# Designing a minibinder against an NADP-dependent oxidoreductase domain-containing protein

The target is an NADP-dependent oxidoreductase domain-containing protein from Sauria.

Target sequence: QFTPINFCLGTSHQGGYSHDAVVYALQKCGIRHIDTAKRYGCESLLQKAIKESDVKREDLWITTKLWHSDYGYENTKQACLESCKRLGVQYLDLYLVHWPDAQVPGKSNREVRAETWRAMEDLYEKGICRSIGVSNFLINHLEQLKEDCKITPHVNQVSVYAVHLRHLF

Starting binder: ELSKETEEKLKIPEEIAKKYPKAFKEVLKLVDKLVDPDDPDYQVSVGLFPFDGKLYIMVSFERGGTFFIDVDKFN

Structure prediction before any mutation:
């Protein structure tokens, strides 16, 4: 993608979601990128806005994110399909592991990350996710994942405070 | 003073800024435009995203959208 395009995204909860704002962004502002997450609770609402906008699936970029309550090999595969179902799509352009840690009894976070990532790799190879990545992974998480993975994450997005970002320069 | 976790998280955008300073300035311009400088808790997500033979800085705003900045466009 060449030109920056302002995206209308769900902010965090359904209460902050505006159907009319999303339809307006798609129909009138030429926005074609949607960045959401299962955690935000807006996937089914986005389906409705996309349908009303009459924008074709192939003209959209859709990113969503897997929440840690769904980590693990089988859970991740099912959660991705359920996100696709809620969004009303057959594939995602980018799917992200939202957070590096989960509380899974009897398993280390490294084991859970590896099992989760194996499912992400399968989803990628099947074409259900055109790109796969991680979010908020620290360097040690990435190093451990690289020892276990077949496909290096295509992206790692890290949330930082804007005030700290400004002080880098 | 920054916590150790915050310092580790900042290594990612710090590496991007060192490697691609001109493109990273575009990130900072967006932050200046979109984020109230008096909001100490506003979060921005940053990462490098190679896609379709190009390299992008992918930047997401907590209460806004996501931008893809073509690194090579800012030589």
């Amino acid at each position: 993608q060449f030109t920056p395009i302002n995206f209308c995204l769900g902010t965090s909860h359904q209460g902050g979601y505006s159907h009319d704002a999303v339809v307006y962004a798609l129909q009138k502002c030429g926005i074609r990128h949607i960045d959401t997450a299962k955690r935000y609770g807006c996937e089914s609402l986005l389906q409705k806005a996309i349908k009303e906008s009459d924008v074709k699936r192939e003209d959209l970029w859709i990113t969503t994110k897997l929440w840690h309550s769904d980590y693990g090999y089988e859970n991740t595969k099912q959660a991705c399909l359920e996100s696709c179902k809620r969004l009303g799509v057959q594939y995602l352009d980018l799917y992200l592991v939202h957070w590096p840690d989960a509380q899974v009894p009897g398993k280390s976070n490294r084991e859970v990350r590896a099992e989760t990532w194996r499912a992400m790799e399968d989803l990628y190879e099947k074409g259900i996710c055109r790109s796969i990545g991680v979010s908020n992974f620290l360097i040690n998480h990435l190093e451990q994942l690289k020892e276990d993975c077949k496909i290096t994450p295509h992206v790692n997005q890290v949330s930082v405070y804007a005030v700290h970002l400004r002080h880098l320069f | 003073e920054l916590s150790k976790e915050t310092e580790e998280k900042l290594k990612i955008p710090e590496e991007i800024a060192k490697k691609y300073p001109k493109a990273f300035k575009e990130v900072l311009k967006l932050v200046d435009k979109l984020v109230d400088p008096d909001d100490p808790d506003y979060q921005v997500s940053v990462g490098l995203f190679p896609f379709d033979g190009k390299l992008y800085i992918m930047v997401s705003f907590e209460r806004g959208g996501t931008f893809f900045i073509d690194v090579d466009k800012f030589n």

Every structure and binding effect described here is computed, not measured.

## Variant 1

What follows from mutating the binder's glutamate 8 to phenylalanine, valine 46 to alanine, methionine 58 to isoleucine and phenylalanine 68 to leucine?

The predicted effect is strongly negative. No reliable complex emerges, so the cause is uncertain. In the starting design, Val46, Met58 and Phe68 rest against target Leu165, Leu94 and His33, respectively, and their replacements may fit less snugly.

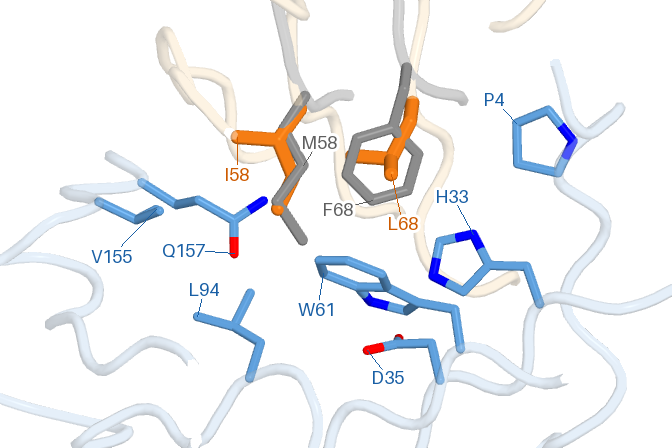
Phenylalanine 68 to leucine and methionine 58 to isoleucine near target His33 and Leu94, with old side chains gray, new ones orange and target residues blue. These views use one predicted model apiece and draw its polar contacts as dashes; the text counts only contacts that most of the models share.

## Variant 2

How does the binder fare with proline 37 to glutamate, glutamine 43 to methionine, serine 45 to aspartate and phenylalanine 67 to tyrosine?

The set is predicted to be neutral, and the starting design remains the current lead. Met43 keeps glutamine's contacts with target Val160 and Tyr161, while Asp45 preserves the hydrogen bond to target Ser159, suggesting that this strand tolerates some variation.

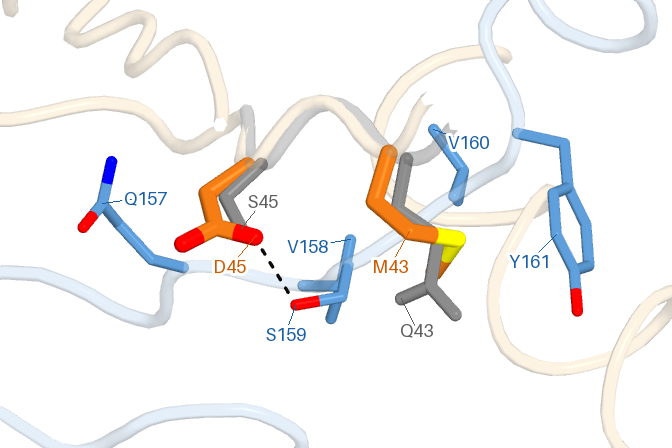
Glutamine 43 to methionine and serine 45 to aspartate, beside target Gln157 through Tyr161.

## Variant 3

What about glutamate 8 to alanine, lysine 9 to leucine, leucine 48 to asparagine and phenylalanine 68 to leucine?

Together they are predicted to impair binding severely. Binder Leu68 trades target His33 for Phe2 and Pro4, and binder Phe49 loses target Ser131 and His154. Added contact with target Leu138 from the first helix apparently cannot compensate.

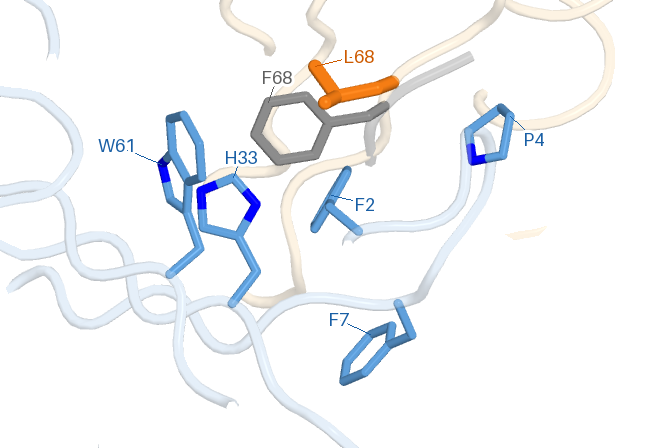
Phenylalanine 68 to leucine, with target Phe2, Pro4 and His33.

## Variant 4

What happens with proline 13 to alanine and proline 37 to glutamate?

The pair is predicted to be beneficial and becomes the current lead. Ala13 touches target Leu165 and Leu168 less than proline does, but binder Thr6 gains target Tyr161 and binder Lys9 hydrogen-bonds to target Asn136. Removing a helical proline may let the first helix settle better, though loop residue Glu37, which only grazes the target, could also contribute.

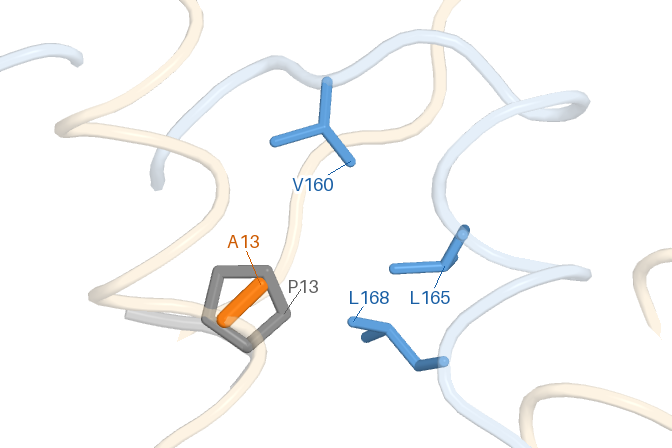
Proline 13 to alanine, near target Val160, Leu165 and Leu168.

## Variant 5

How do glutamate 8 to tyrosine, aspartate 39 to valine, tyrosine 42 to tryptophan and phenylalanine 51 to tyrosine affect binding?

The predicted effect is sharply negative. Tyr8, Trp42 and Tyr51 keep their predecessors' contacts, so these explain little. Binder Thr6 and Ile12 do lose target Tyr161 and Ile139, possibly reflecting a shifted first helix.

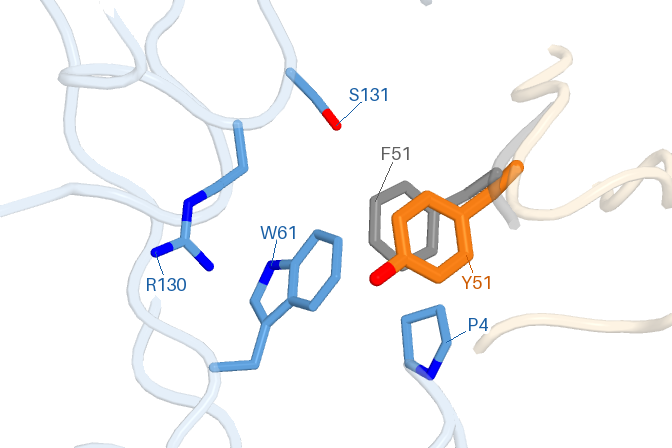
Phenylalanine 51 to tyrosine, beside target Trp61, Arg130 and Ser131.

## Variant 6

What comes of valine 35 to tryptophan with lysine 73 to arginine?

The predicted effect is negligible, and neither is kept. Trp35 lies against target Ala162, Val163 and Arg166 but gives up a backbone hydrogen bond to that arginine, perhaps an even trade. Arg73 retains lysine's contact with target Pro4.

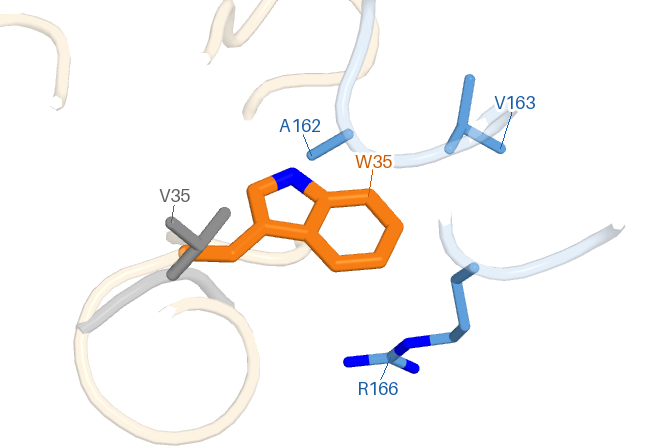
Valine 35 to tryptophan, with target Ala162, Val163 and Arg166.

## Variant 7

What follows from glycine 47 to methionine, phenylalanine 49 to tryptophan, proline 50 to glutamate and lysine 73 to tryptophan?

This variant is predicted to be highly deleterious, and its placement on the target is unresolved. Binder Gly47 sits beside target Val155 through Gln157, and binder Phe49 nestles against target Trp61 and Leu94. Extra bulk at either position might crowd the interface.

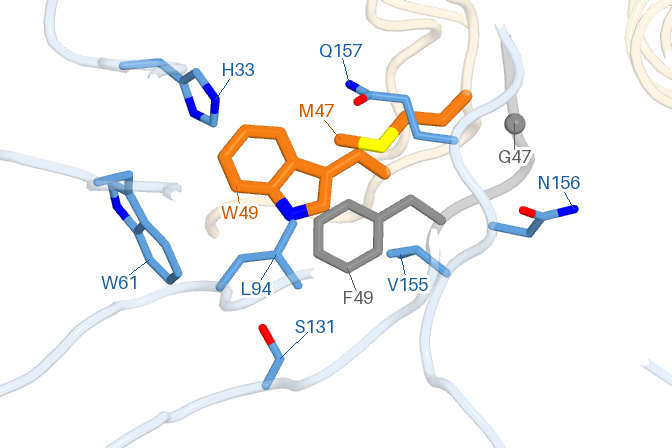
Glycine 47 to methionine and phenylalanine 49 to tryptophan, near target Trp61, Leu94 and Val155.

## Variant 8

How does the binder respond to serine 45 to threonine and phenylalanine 74 to tyrosine?

Binding is predicted to be greatly impaired. Thr45 still hydrogen-bonds to target Ser159, but Tyr74 loses target Pro4 and binder Phe49 loses target Ser131 and His154. Threonine's branching may disturb the strand, although the two mutations are not tested separately.

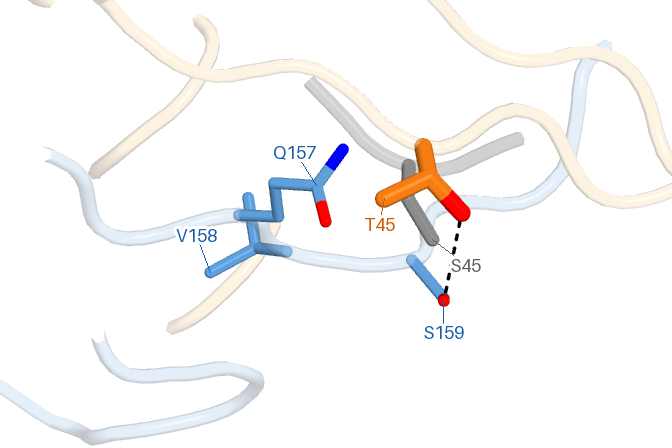
Serine 45 to threonine, beside target Gln157, Val158 and Ser159.

## Variant 9

What about proline 40 to leucine, serine 45 to glycine, proline 50 to serine and phenylalanine 67 to serine?

The predicted effect is positive, making this the current lead. Leu40 makes nonpolar contact with target Val163. Ser50, which has the amide hydrogen that proline lacks, forms a backbone hydrogen bond with target His154, and binder Gly65 pairs with target Cys8. These gains may outweigh Gly45 losing the bond to target Ser159 and Ser67 shedding most contact with target Ile5 through Phe7.

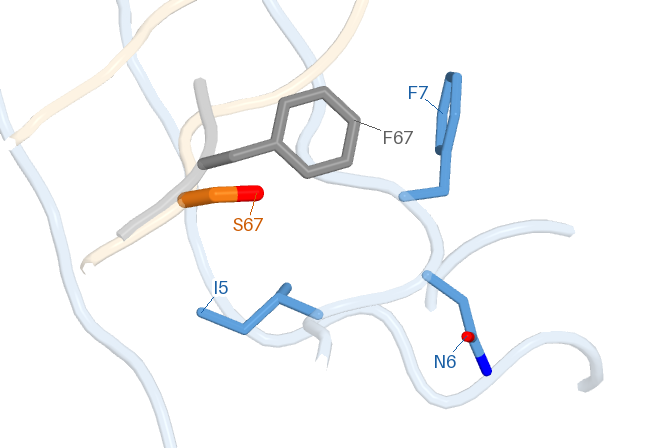
Phenylalanine 67 to serine, near target Ile5, Asn6 and Phe7.

## Variant 10

What results from phenylalanine 49 to tyrosine and isoleucine 69 to valine?

The pair is predicted to be neutral and is not carried forward. Tyr49 adds target Leu94 and a hydrogen bond to target Ser131, but binder Phe51 loses target Trp61 and Arg130, possibly offsetting the gain. Neither residue at binder position 69 steadily touches the target.

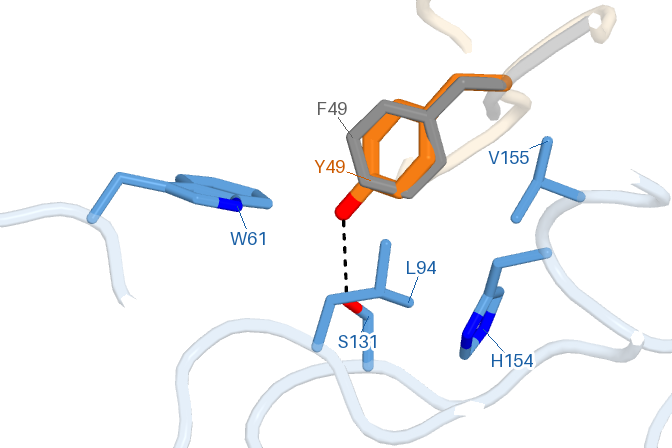
Phenylalanine 49 to tyrosine, with target Trp61, Leu94 and Ser131.

## Variant 11

How do leucine 2 to alanine, tyrosine 42 to histidine, valine 46 to leucine and phenylalanine 68 to isoleucine fare?

They are predicted to impair binding. His42 and Leu46 keep their backbone hydrogen bonds, but Ala2 no longer reaches target His164, and Ile68 holds target His33 while losing Trp61. The smaller side chains probably cover too little surface.

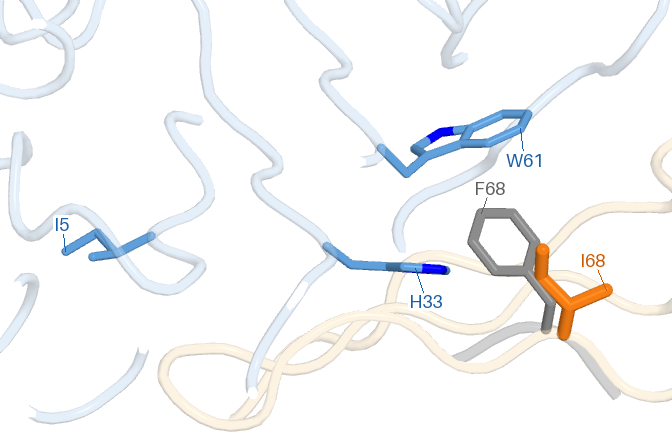
Phenylalanine 68 to isoleucine, beside target His33 and Trp61.

## Variant 12

What happens with glutamate 8 to isoleucine, valine 31 to tyrosine, tyrosine 42 to methionine and glutamine 43 to serine?

The combination is predicted to be deleterious. Tyr31 adds a hydrogen bond to the backbone of target Ala162, and Ser43 swaps contact with target Tyr161 for a bond to Ser159. However, the first helix loses contacts with target Ile139, Tyr161 and Leu168, which may matter more.

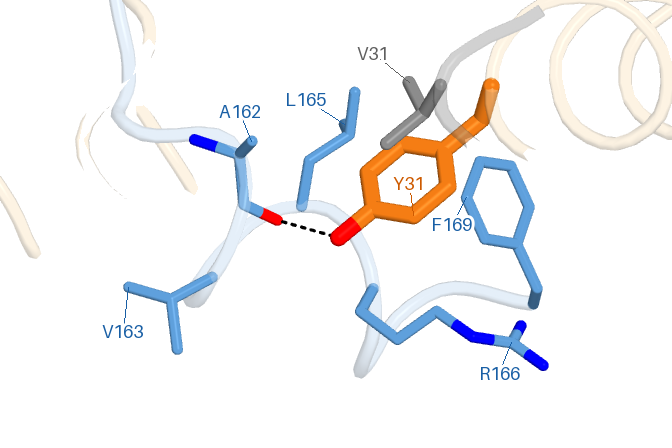
Valine 31 to tyrosine, near target Ala162, Arg166 and Phe169.

## Variant 13

What comes of alanine 13 to leucine, phenylalanine 49 to leucine, serine 67 to tyrosine and lysine 73 to glutamate?

Predicted binding is essentially unchanged, so the current lead stays. Leu49 retains target Trp61, His154 and Val155, suggesting that a ring is not essential here. Leu13 meets target Val158 and Val160, and Tyr67 meets target Ile5 and Phe7, without net benefit.

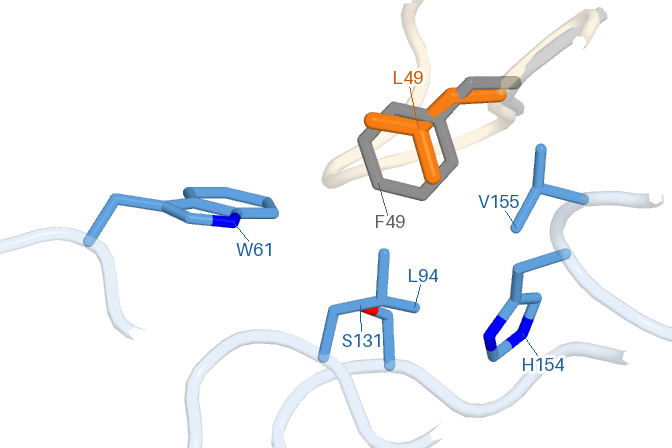
Phenylalanine 49 to leucine, with target Trp61, His154 and Val155.

## Variant 14

What about glutamate 8 to tyrosine, aspartate 36 to tyrosine, serine 50 to aspartate and aspartate 70 to glutamate?

A strongly negative effect is predicted. Tyr8 reaches target Ile139 as well as Leu138, while binder Ile12 loses Ile139, as in variant 5. Asp50 keeps the backbone bond to target His154, and the contacts hardly explain so large a drop.

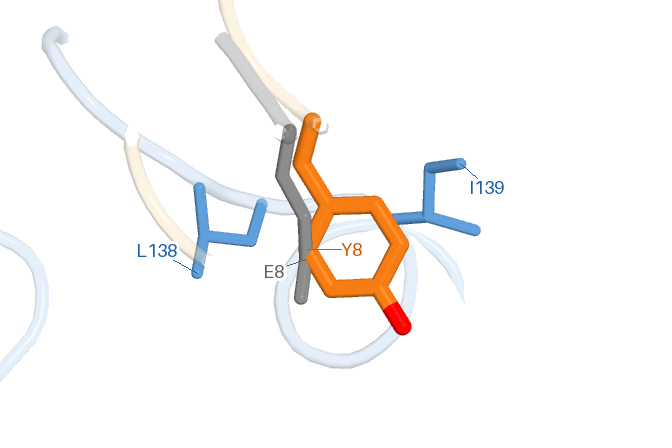
Glutamate 8 to tyrosine, beside target Leu138 and Ile139.

## Variant 15

What follows from leucine 10 to tyrosine, valine 44 to isoleucine, glycine 47 to valine and serine 60 to histidine?

These mutations are predicted to be severely deleterious. No dependable binding arrangement is found. All four add bulk at the interface, and histidine may disrupt binder Ser60's hydrogen bonds to target Asp35 and Gln157.

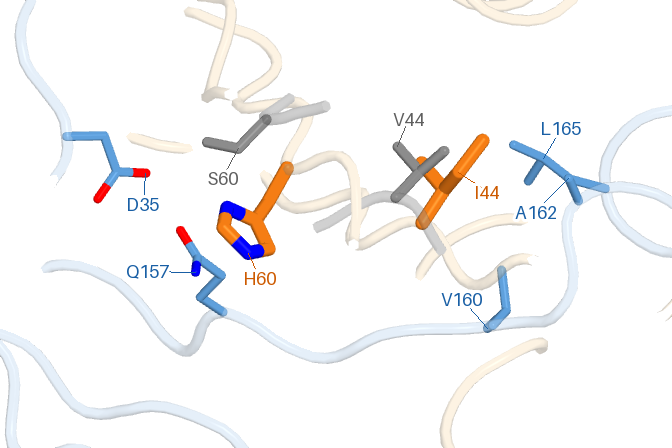
Valine 44 to isoleucine and serine 60 to histidine, near target Asp35, Gln157 and Val160.

## What the target favors

The best design is variant 9, which also carries both mutations from variant 4 and is predicted to bind far better than the starting binder.

Final binder: ELSKETEEKLKIAEEIAKKYPKAFKEVLKLVDKLVDEDDLDYQVGVGLFSFDGKLYIMVSFERGGTSFIDVDKFN

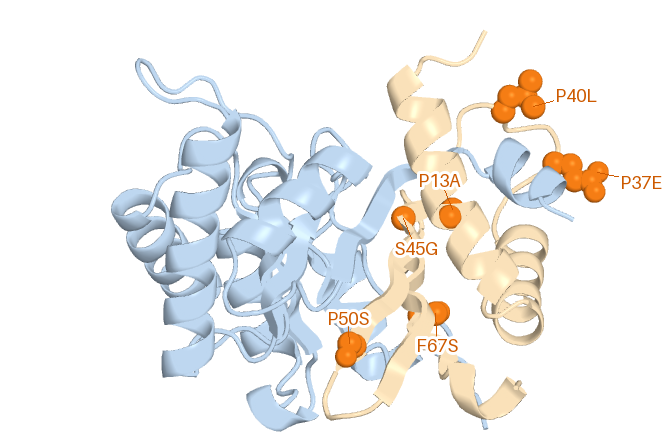
The final complex, with the target pale blue, the binder pale orange and side chains that differ from the start as orange spheres.

The predictions favor backbone pairing, with binder positions 42, 44, 46 and 50 bonding to target Ala162, Val160, Val158 and His154, and binder Gly64 and Gly65 to target Gly10 and Cys8. Nonpolar binder residues Leu2, Leu10, Phe24 and Leu28 cover target His164, Leu165, Leu168 and Phe169. Around target Trp61, binder position 49 accepts phenylalanine, tyrosine or leucine, while 68 appears to prefer phenylalanine. Polar anchors come from binder Asp32, salt-bridged to target Arg166, and binder Ser60, bonded to target Asp35 and Gln157.

The predictions also favor replacing the binder's prolines at 13, 37, 40 and 50, and disfavor enlarging its Gly47, shrinking its Phe68 or making its Glu8 nonpolar or aromatic. These mutations all come in groups, so their individual effects remain inferences.